The starting design is a 92-residue minibinder that rests mainly two helices against a cyclic nucleotide-binding domain-containing protein from an unclassified Mesorhizobium. All structures and outcomes here are computed predictions, unverified by experiment.

Target: MAFGGANDRNDLPRLARIDPPLFDLLFSGCKVERYAAGQHLFVQEDPADRIYGVMSGTVEISIYSPGGQKLVANIELSRSLVGEIGALDGRPRTATAICLTDCDLASVSRTQLFDRIEKIHLWHAP

Starting binder: EKLDYGDPNLSLLEMLLIILFVVRVAEKFAGSLPNVRVRYIEGGEEKSVPARDLMGVDNSNIPAGFEVEKEDILEYLKEENPELYEFAKRLI

Here is the predicted structure of the unmutated complex.
């Protein structure tokens, strides 16, 4: 039921998120697809050719050691990116991504990612 | 120039590059440098732990406080990913 106290130290800064207008621009016009709780988006070492945006739900990011030990590296909420590392530098997925809840996700290809990054930057640059 | 991961004024590209840099540096040194350490804030106190001690730790309530020099990101990219370096140098 309840877990932990409610009255101490939850004034911690939130992890950095994409500014809402930028997140919306990055995934503008993209199809939103529903994923079921427990569904994998991708597995560590898969080819990284897409980046995902969490529209709703929660995604777990985990890294597995060669011996199979799991490290939960992050939990991604709405307006967070998933799979950006390998999509950005062209290397395989650094981690496994699993929907912890039912999720609505948008996605863009690597080519679209770079095109959209540059267009968004030009919009905000003098 | 310092880029602060928690800064709401970061551009999309800057945020992505910080994340990339931190993850790739952690990968590169985790198995080779037994004393690779990560600094974070818990309960108002700054703490420093070896990267290997974060395995299985719930970080949902612990701020990830990284300040990164823009020049260090660019040097990493220049060596490890020249195409991304040229893209990033033009934009940041």

The binder's first helix lies against target I18, E84, I85, L88, D89, R91 and I117, and its third reaches target F114, E118 and H121. Below, residues belong to the binder unless marked as the target's.

## Trial 1

Q: R24 forms a salt bridge with target D89, L91 touches target H121, and N61 has no steady partner. Where does R24W, N61V, L91T land relative to the start?

A: Far below it in predicted binding, with no reliable pose. Losing the salt bridge may contribute, but the three effects cannot be separated.

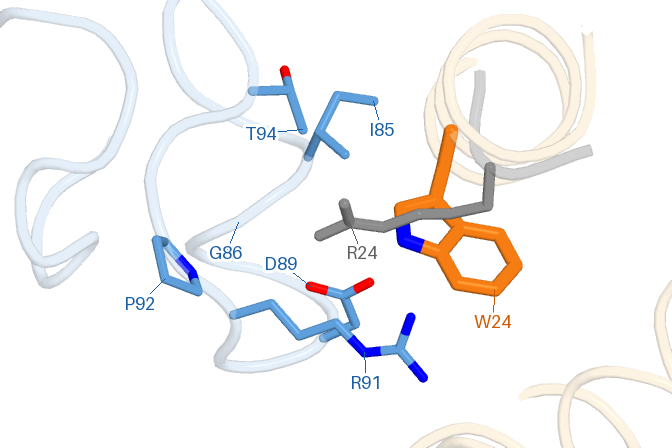
R24W overlaid on the earlier pose near target D89 and R91, with the old side chain gray, the new orange and target residues blue. Dashes in these pictures mark polar contacts in a single prediction; only those that persist from model to model count as bonds in the text.

## Trial 2

Q: I19 and R24 both touch target I85, while loop residue I62 has no regular contact. Do I19L, R24K and I62P reduce binding?

A: No, predicted binding holds, and the start is kept. In a shifted pose, L19 only grazes target E84 and I85. K24 retains the bridge to target D89, suggesting that lysine can supply the needed charge.

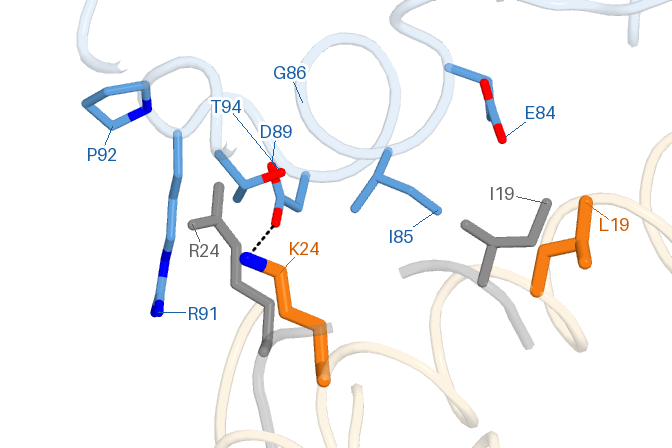
R24K and I19L near target E84, I85 and D89.

## Trial 3

Q: F87, in the third helix, sits against target F114, I117 and E118. Is F87L likely to gain or lose affinity?

A: Likely to lose it. No dependable pose emerges; leucine may be too small to cover this patch as the ring does.

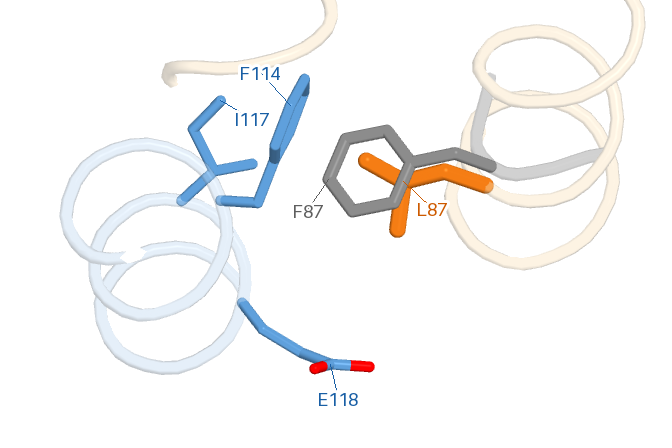
F87L beside target F114, I117 and E118.

## Trial 4

Q: Loop residue N81 hydrogen-bonds to the backbone of target D89. Would N81H make binding worse or better?

A: Worse, the model predicts, and the binder's placement is uncertain. The bulkier ring may fail to reproduce the amide's hydrogen bond.

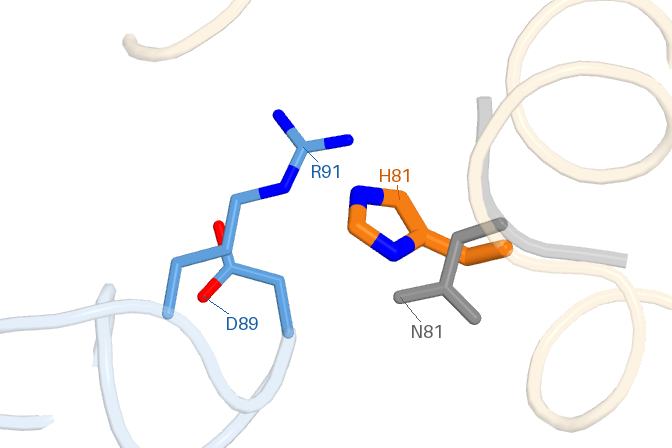
N81H near target D89 and R91.

## Trial 5

Q: N59 lies in a loop without steady target contact. Is N59G harmful or helpful?

A: Helpful, by prediction, and it is carried forward. G59 has no partner either, but the pose shifts: S60 meets target N74, and D58 nears the like-charged target E76. Glycine's flexibility may let the loop settle differently.

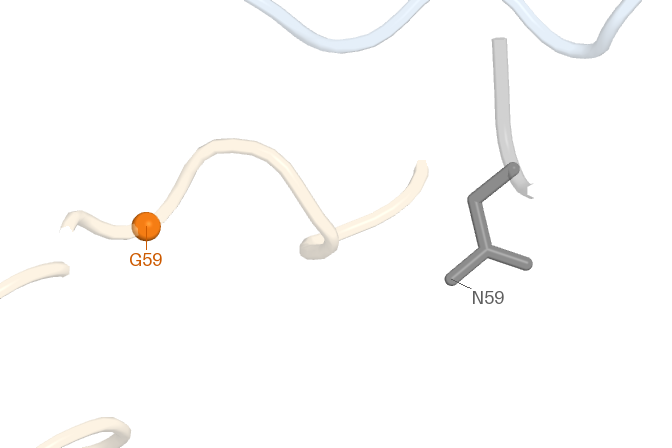
N59G, with the old binder overlaid on the new pose and no target residue close enough to draw.

## Trial 6

Q: L91 rests on target E118 and H121, with a backbone hydrogen bond to the latter. Where does L91N land relative to the best design so far?

A: Below it in predicted binding. N91 only brushes those residues, although L12 gains contact with target L26. The third helix's end seems to need nonpolar bulk.

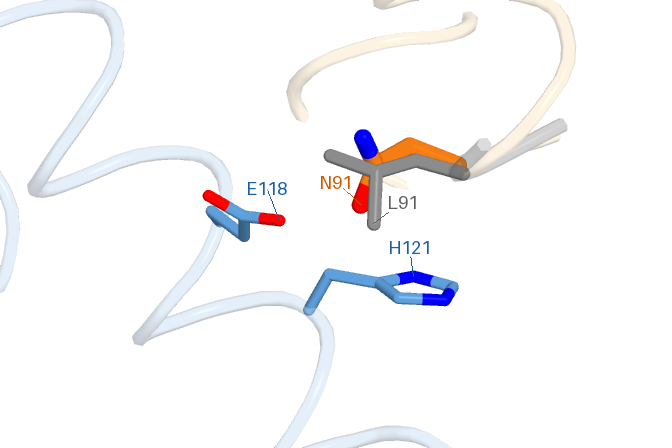
L91N beside target E118 and H121.

## Trial 7

Q: L17 grazes target L88, I19 touches target I85, and S60 hydrogen-bonds to target N74. Do L17I, I19V and S60F reduce binding?

A: Yes, predicted binding falls sharply, leaving no trustworthy pose. Phenylalanine lacks serine's hydroxyl, and the other substitutions reshape the first helix's packing; either could matter.

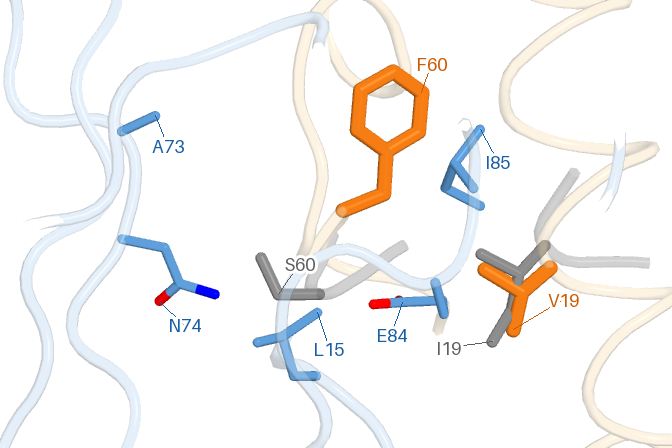
S60F and I19V near target N74, E84 and I85.

## Trial 8

Q: Y5 and N81 hydrogen-bond to the backbones of target A16 and D89, respectively, and Y76 skims target R91. Is Y5L, Y76F, N81D likely to gain or lose affinity?

A: Likely to lose it. L5 and F76 make no steady contact, D81 hardly reaches target D89, and S60 stops packing against target N74. The lost hydrogen bonds may explain this; aspartate cannot donate one as asparagine does.

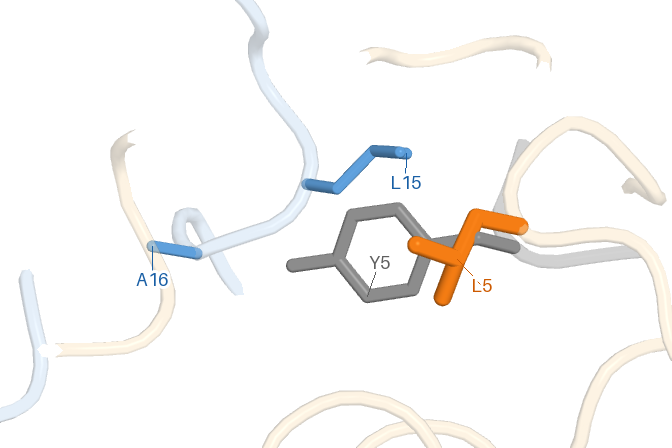
Y5L beside target L15 and A16.

## Trial 9

Q: L17, in the first helix, only brushes target L88. Would L17N make binding worse or better?

A: Far worse in the prediction, with no settled pose. So slight a contact does not explain that; leucine may instead support the binder's own fold.

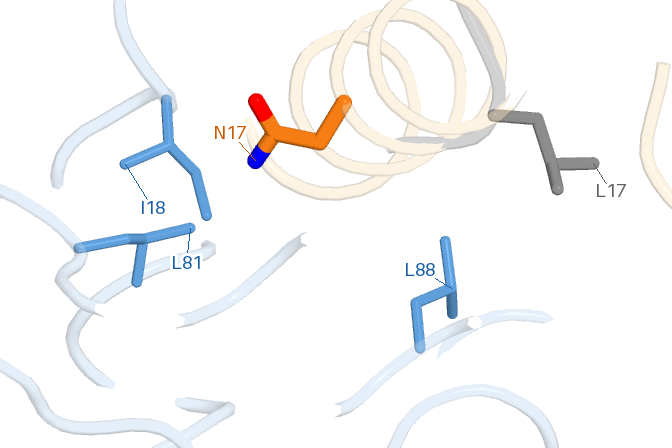
L17N overlaid on the earlier pose near target I18, L81 and L88.

## Trial 10

Q: R24 pairs with target D89 while lying against the positive target R91. Is R24E harmful or helpful?

A: Very harmful, by prediction, and the binder cannot be placed reliably. Glutamate probably turns attraction to target D89 into repulsion, consistent with lysine being tolerated earlier.

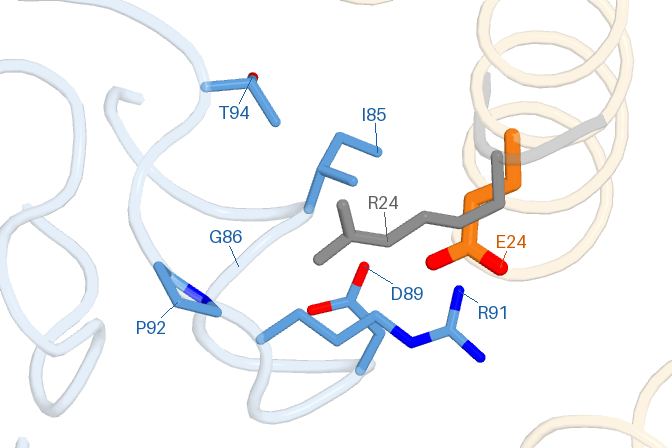
R24E near target D89 and R91.

## Trial 11

Q: L13 touches target I117, K28 has no steady partner, and I62 grazes target A16. Where does L13V, K28D, I62M land?

A: Below the best design so far in predicted binding. The pose shifts, V13 still meets target I117, D28 bridges to target R91, and M62 skims target L15. S60 loses its packing against target N74, but the contacts offer no clear cause.

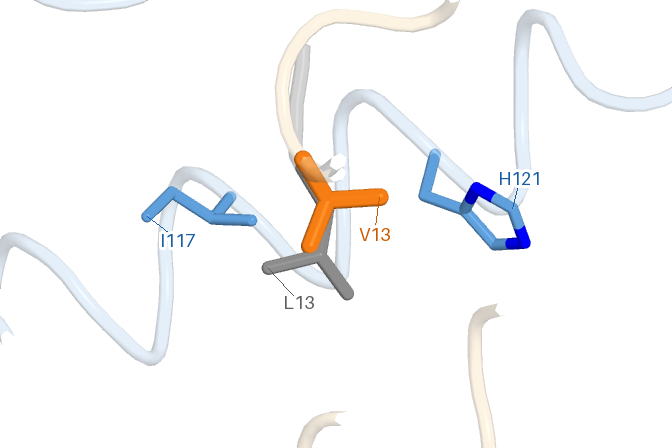
L13V beside target I117 and H121.

## Trial 12

Q: With I62 only grazing target A16, does I62M alone reduce binding?

A: Yes, predicted binding drops steeply, and no clear pose remains. Isoleucine, like the proline tolerated earlier, may restrain the loop better than methionine. The previous trial's other substitutions apparently soften the loss.

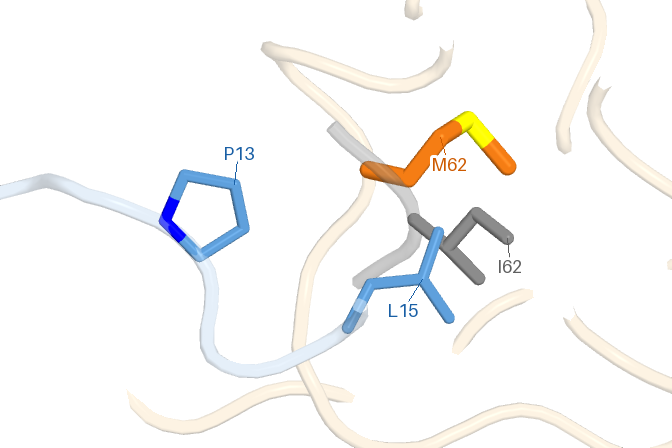
I62M near target P13 and L15.

## Trial 13

Q: L20, in the first helix, sits against target L88 and D89. Would L20F make binding worse or better?

A: Worse, the model predicts. F20 keeps both contacts and adds target I85, but L84 loses target D89. The larger ring may crowd its neighbors.

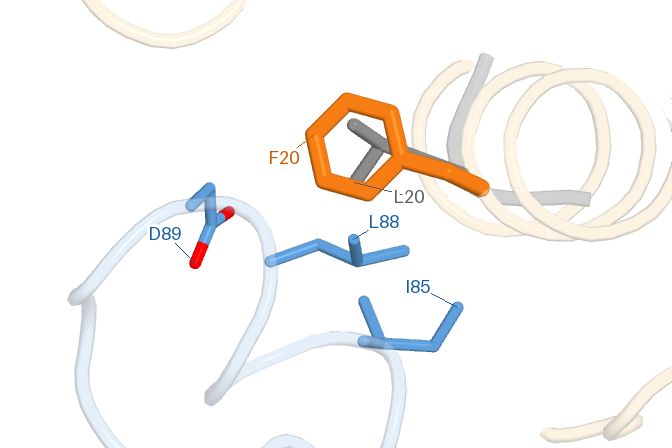
L20F against target I85, L88 and D89.

## Trial 14

Q: V23 touches target I85, V57 touches target I63 and A73, and N81 bonds to the backbone of target D89. Are V23M, V57L and N81R harmful or helpful?

A: Very harmful together, by prediction, with no credible pose. All three side chains grow and may overfill snug sites, though none can be singled out.

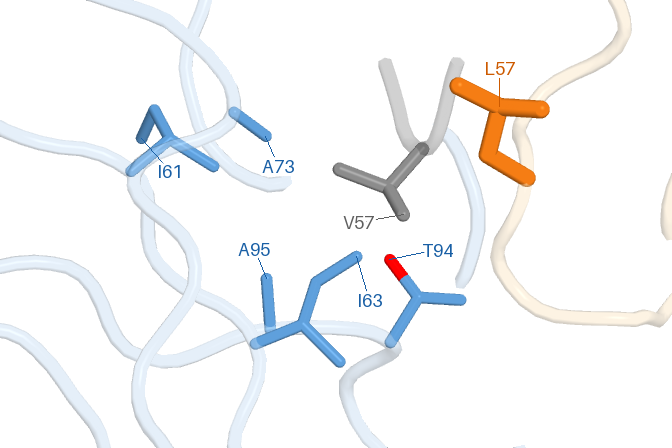
V57L overlaid on the earlier pose near target I61, I63 and A73.

## Trial 15

Q: L20 meets target L88 and D89, V23 meets target I85, and I62 brushes target A16. Where does L20K, V23T, I62V land?

A: Far below the best design so far in predicted binding, with the pose unresolved. Placing charged and polar groups against target L88 and I85 is plausibly costly.

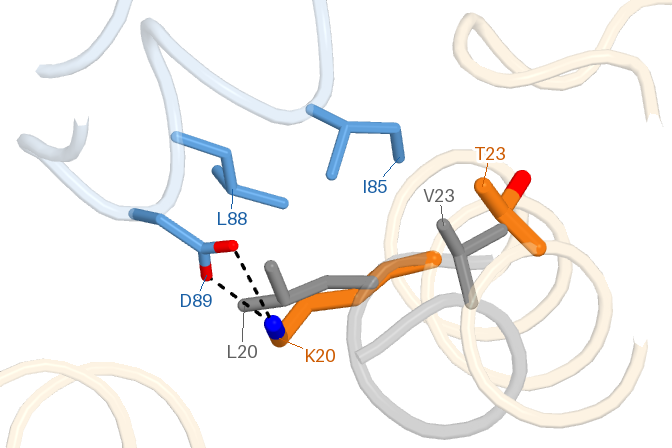
L20K and V23T near target I85, L88 and D89.

## Trial 16

Q: M15 touches target I18, I19 touches target I85, and M55 has no steady partner. Do M15F, I19R and M55F reduce binding?

A: No, predicted binding rises greatly, and all three are carried forward. F15 spreads over target R17 and I18, and R19 forms a salt bridge with target E84, while F55 shows no steady contact. N61 and A64 gain hydrogen bonds to the backbones of target A73 and R14, respectively. Broader packing and charge pairing may both contribute.

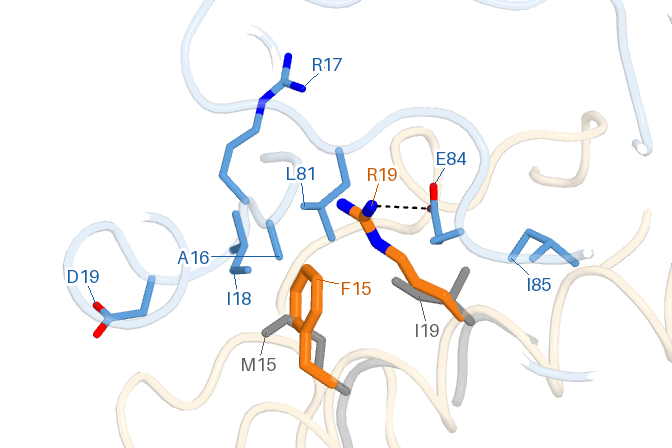
I19R and M15F near target R17, I18 and E84.

## Trial 17

Q: F66, on a strand, makes no regular target contact. Is F66I likely to gain or lose affinity?

A: Likely to gain it, and the substitution is kept. I66 meets target F3 and S60 regains target N74, although V57 leaves target I63. The smaller, branched side chain may fit better against the target's ring.

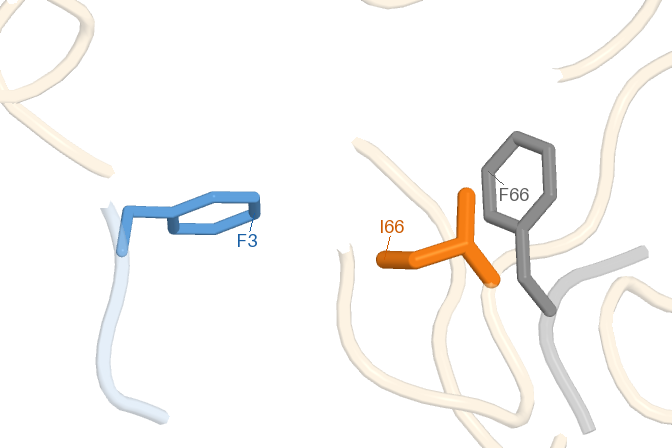
F66I beside target F3.

## Trial 18

Q: E42 has no steady partner, N61 bonds to the backbone of target A73, and F87 covers target F114, I117 and E118. Would E42F, N61I and F87Y make binding worse or better?

A: Worse, the model predicts. F42 and I61 both reach target N74, and Y87 hydrogen-bonds to the backbones of target F114 and E118. These gains may not repay losing N61's bond or burying a hydroxyl.

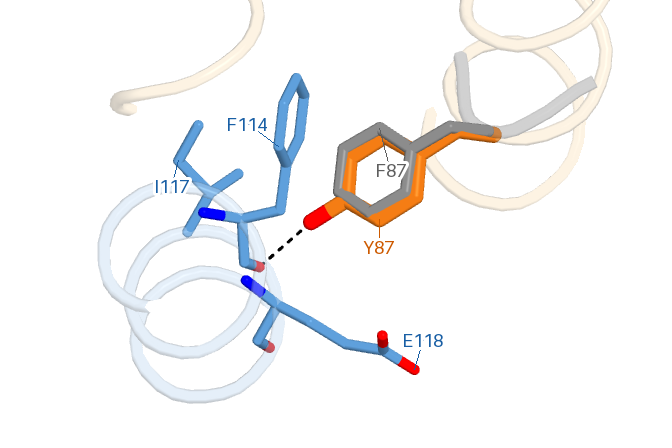
F87Y beside target F114, I117 and E118.

## Trial 19

Q: F15 covers target R17 and I18, L84 meets target L88, D89 and F114, and R90 pairs with target E118. Are F15Y, L84R and R90M harmful or helpful?

A: Very harmful, by prediction. In a shifted pose, Y15 adds hydrogen bonds to the target backbone, but R84 keeps only target F114 and M90 loses the salt bridge. The third helix's losses probably outweigh the gains.

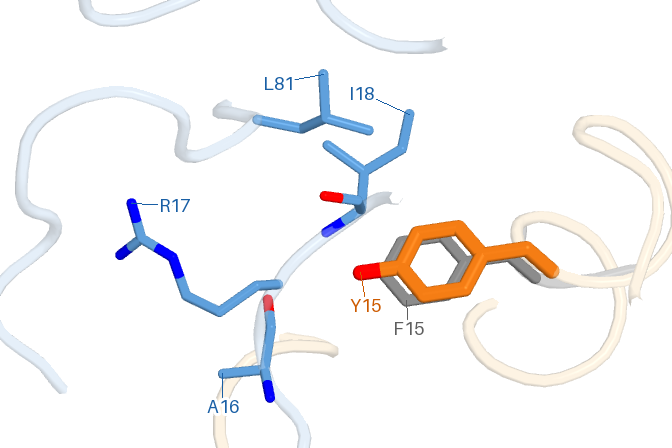
F15Y near target A16, R17 and I18.

## What the target favors

The best design overall carries M15F, I19R, M55F, N59G and F66I, and is predicted to bind far better than the start.

Final binder: EKLDYGDPNLSLLEFLLIRLFVVRVAEKFAGSLPNVRVRYIEGGEEKSVPARDLFGVDGSNIPAGIEVEKEDILEYLKEENPELYEFAKRLI

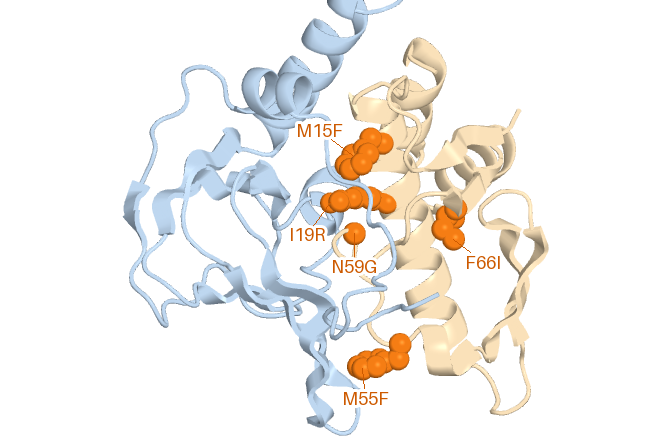
The final complex, with the target pale blue, the binder pale orange and side chains that differ from the start as orange spheres.

The predictions favor a nonpolar center: L13, L16, L20, V23, L84 and F87 over target I85, L88, F114 and I117, with L91 against target H121. Size matters, with leucine preferred at 20 and phenylalanine at 87. Around this center, positive side chains at 19, 24 and 90 pair with target E84, D89 and E118, while asparagines at 61 and 81 bond to the target backbone.

Farther out, the favored design places F15 on target R17 and I18, I66 on target F3 and, in the final model, F55 on target I63, Y64, S65 and L71, with glycine at 59 in the loop. The predictions argue against a negative charge at 24, histidine at 81, asparagine at 17 or 91, and methionine at 62, even though positions 17 and 62 scarcely touch the target.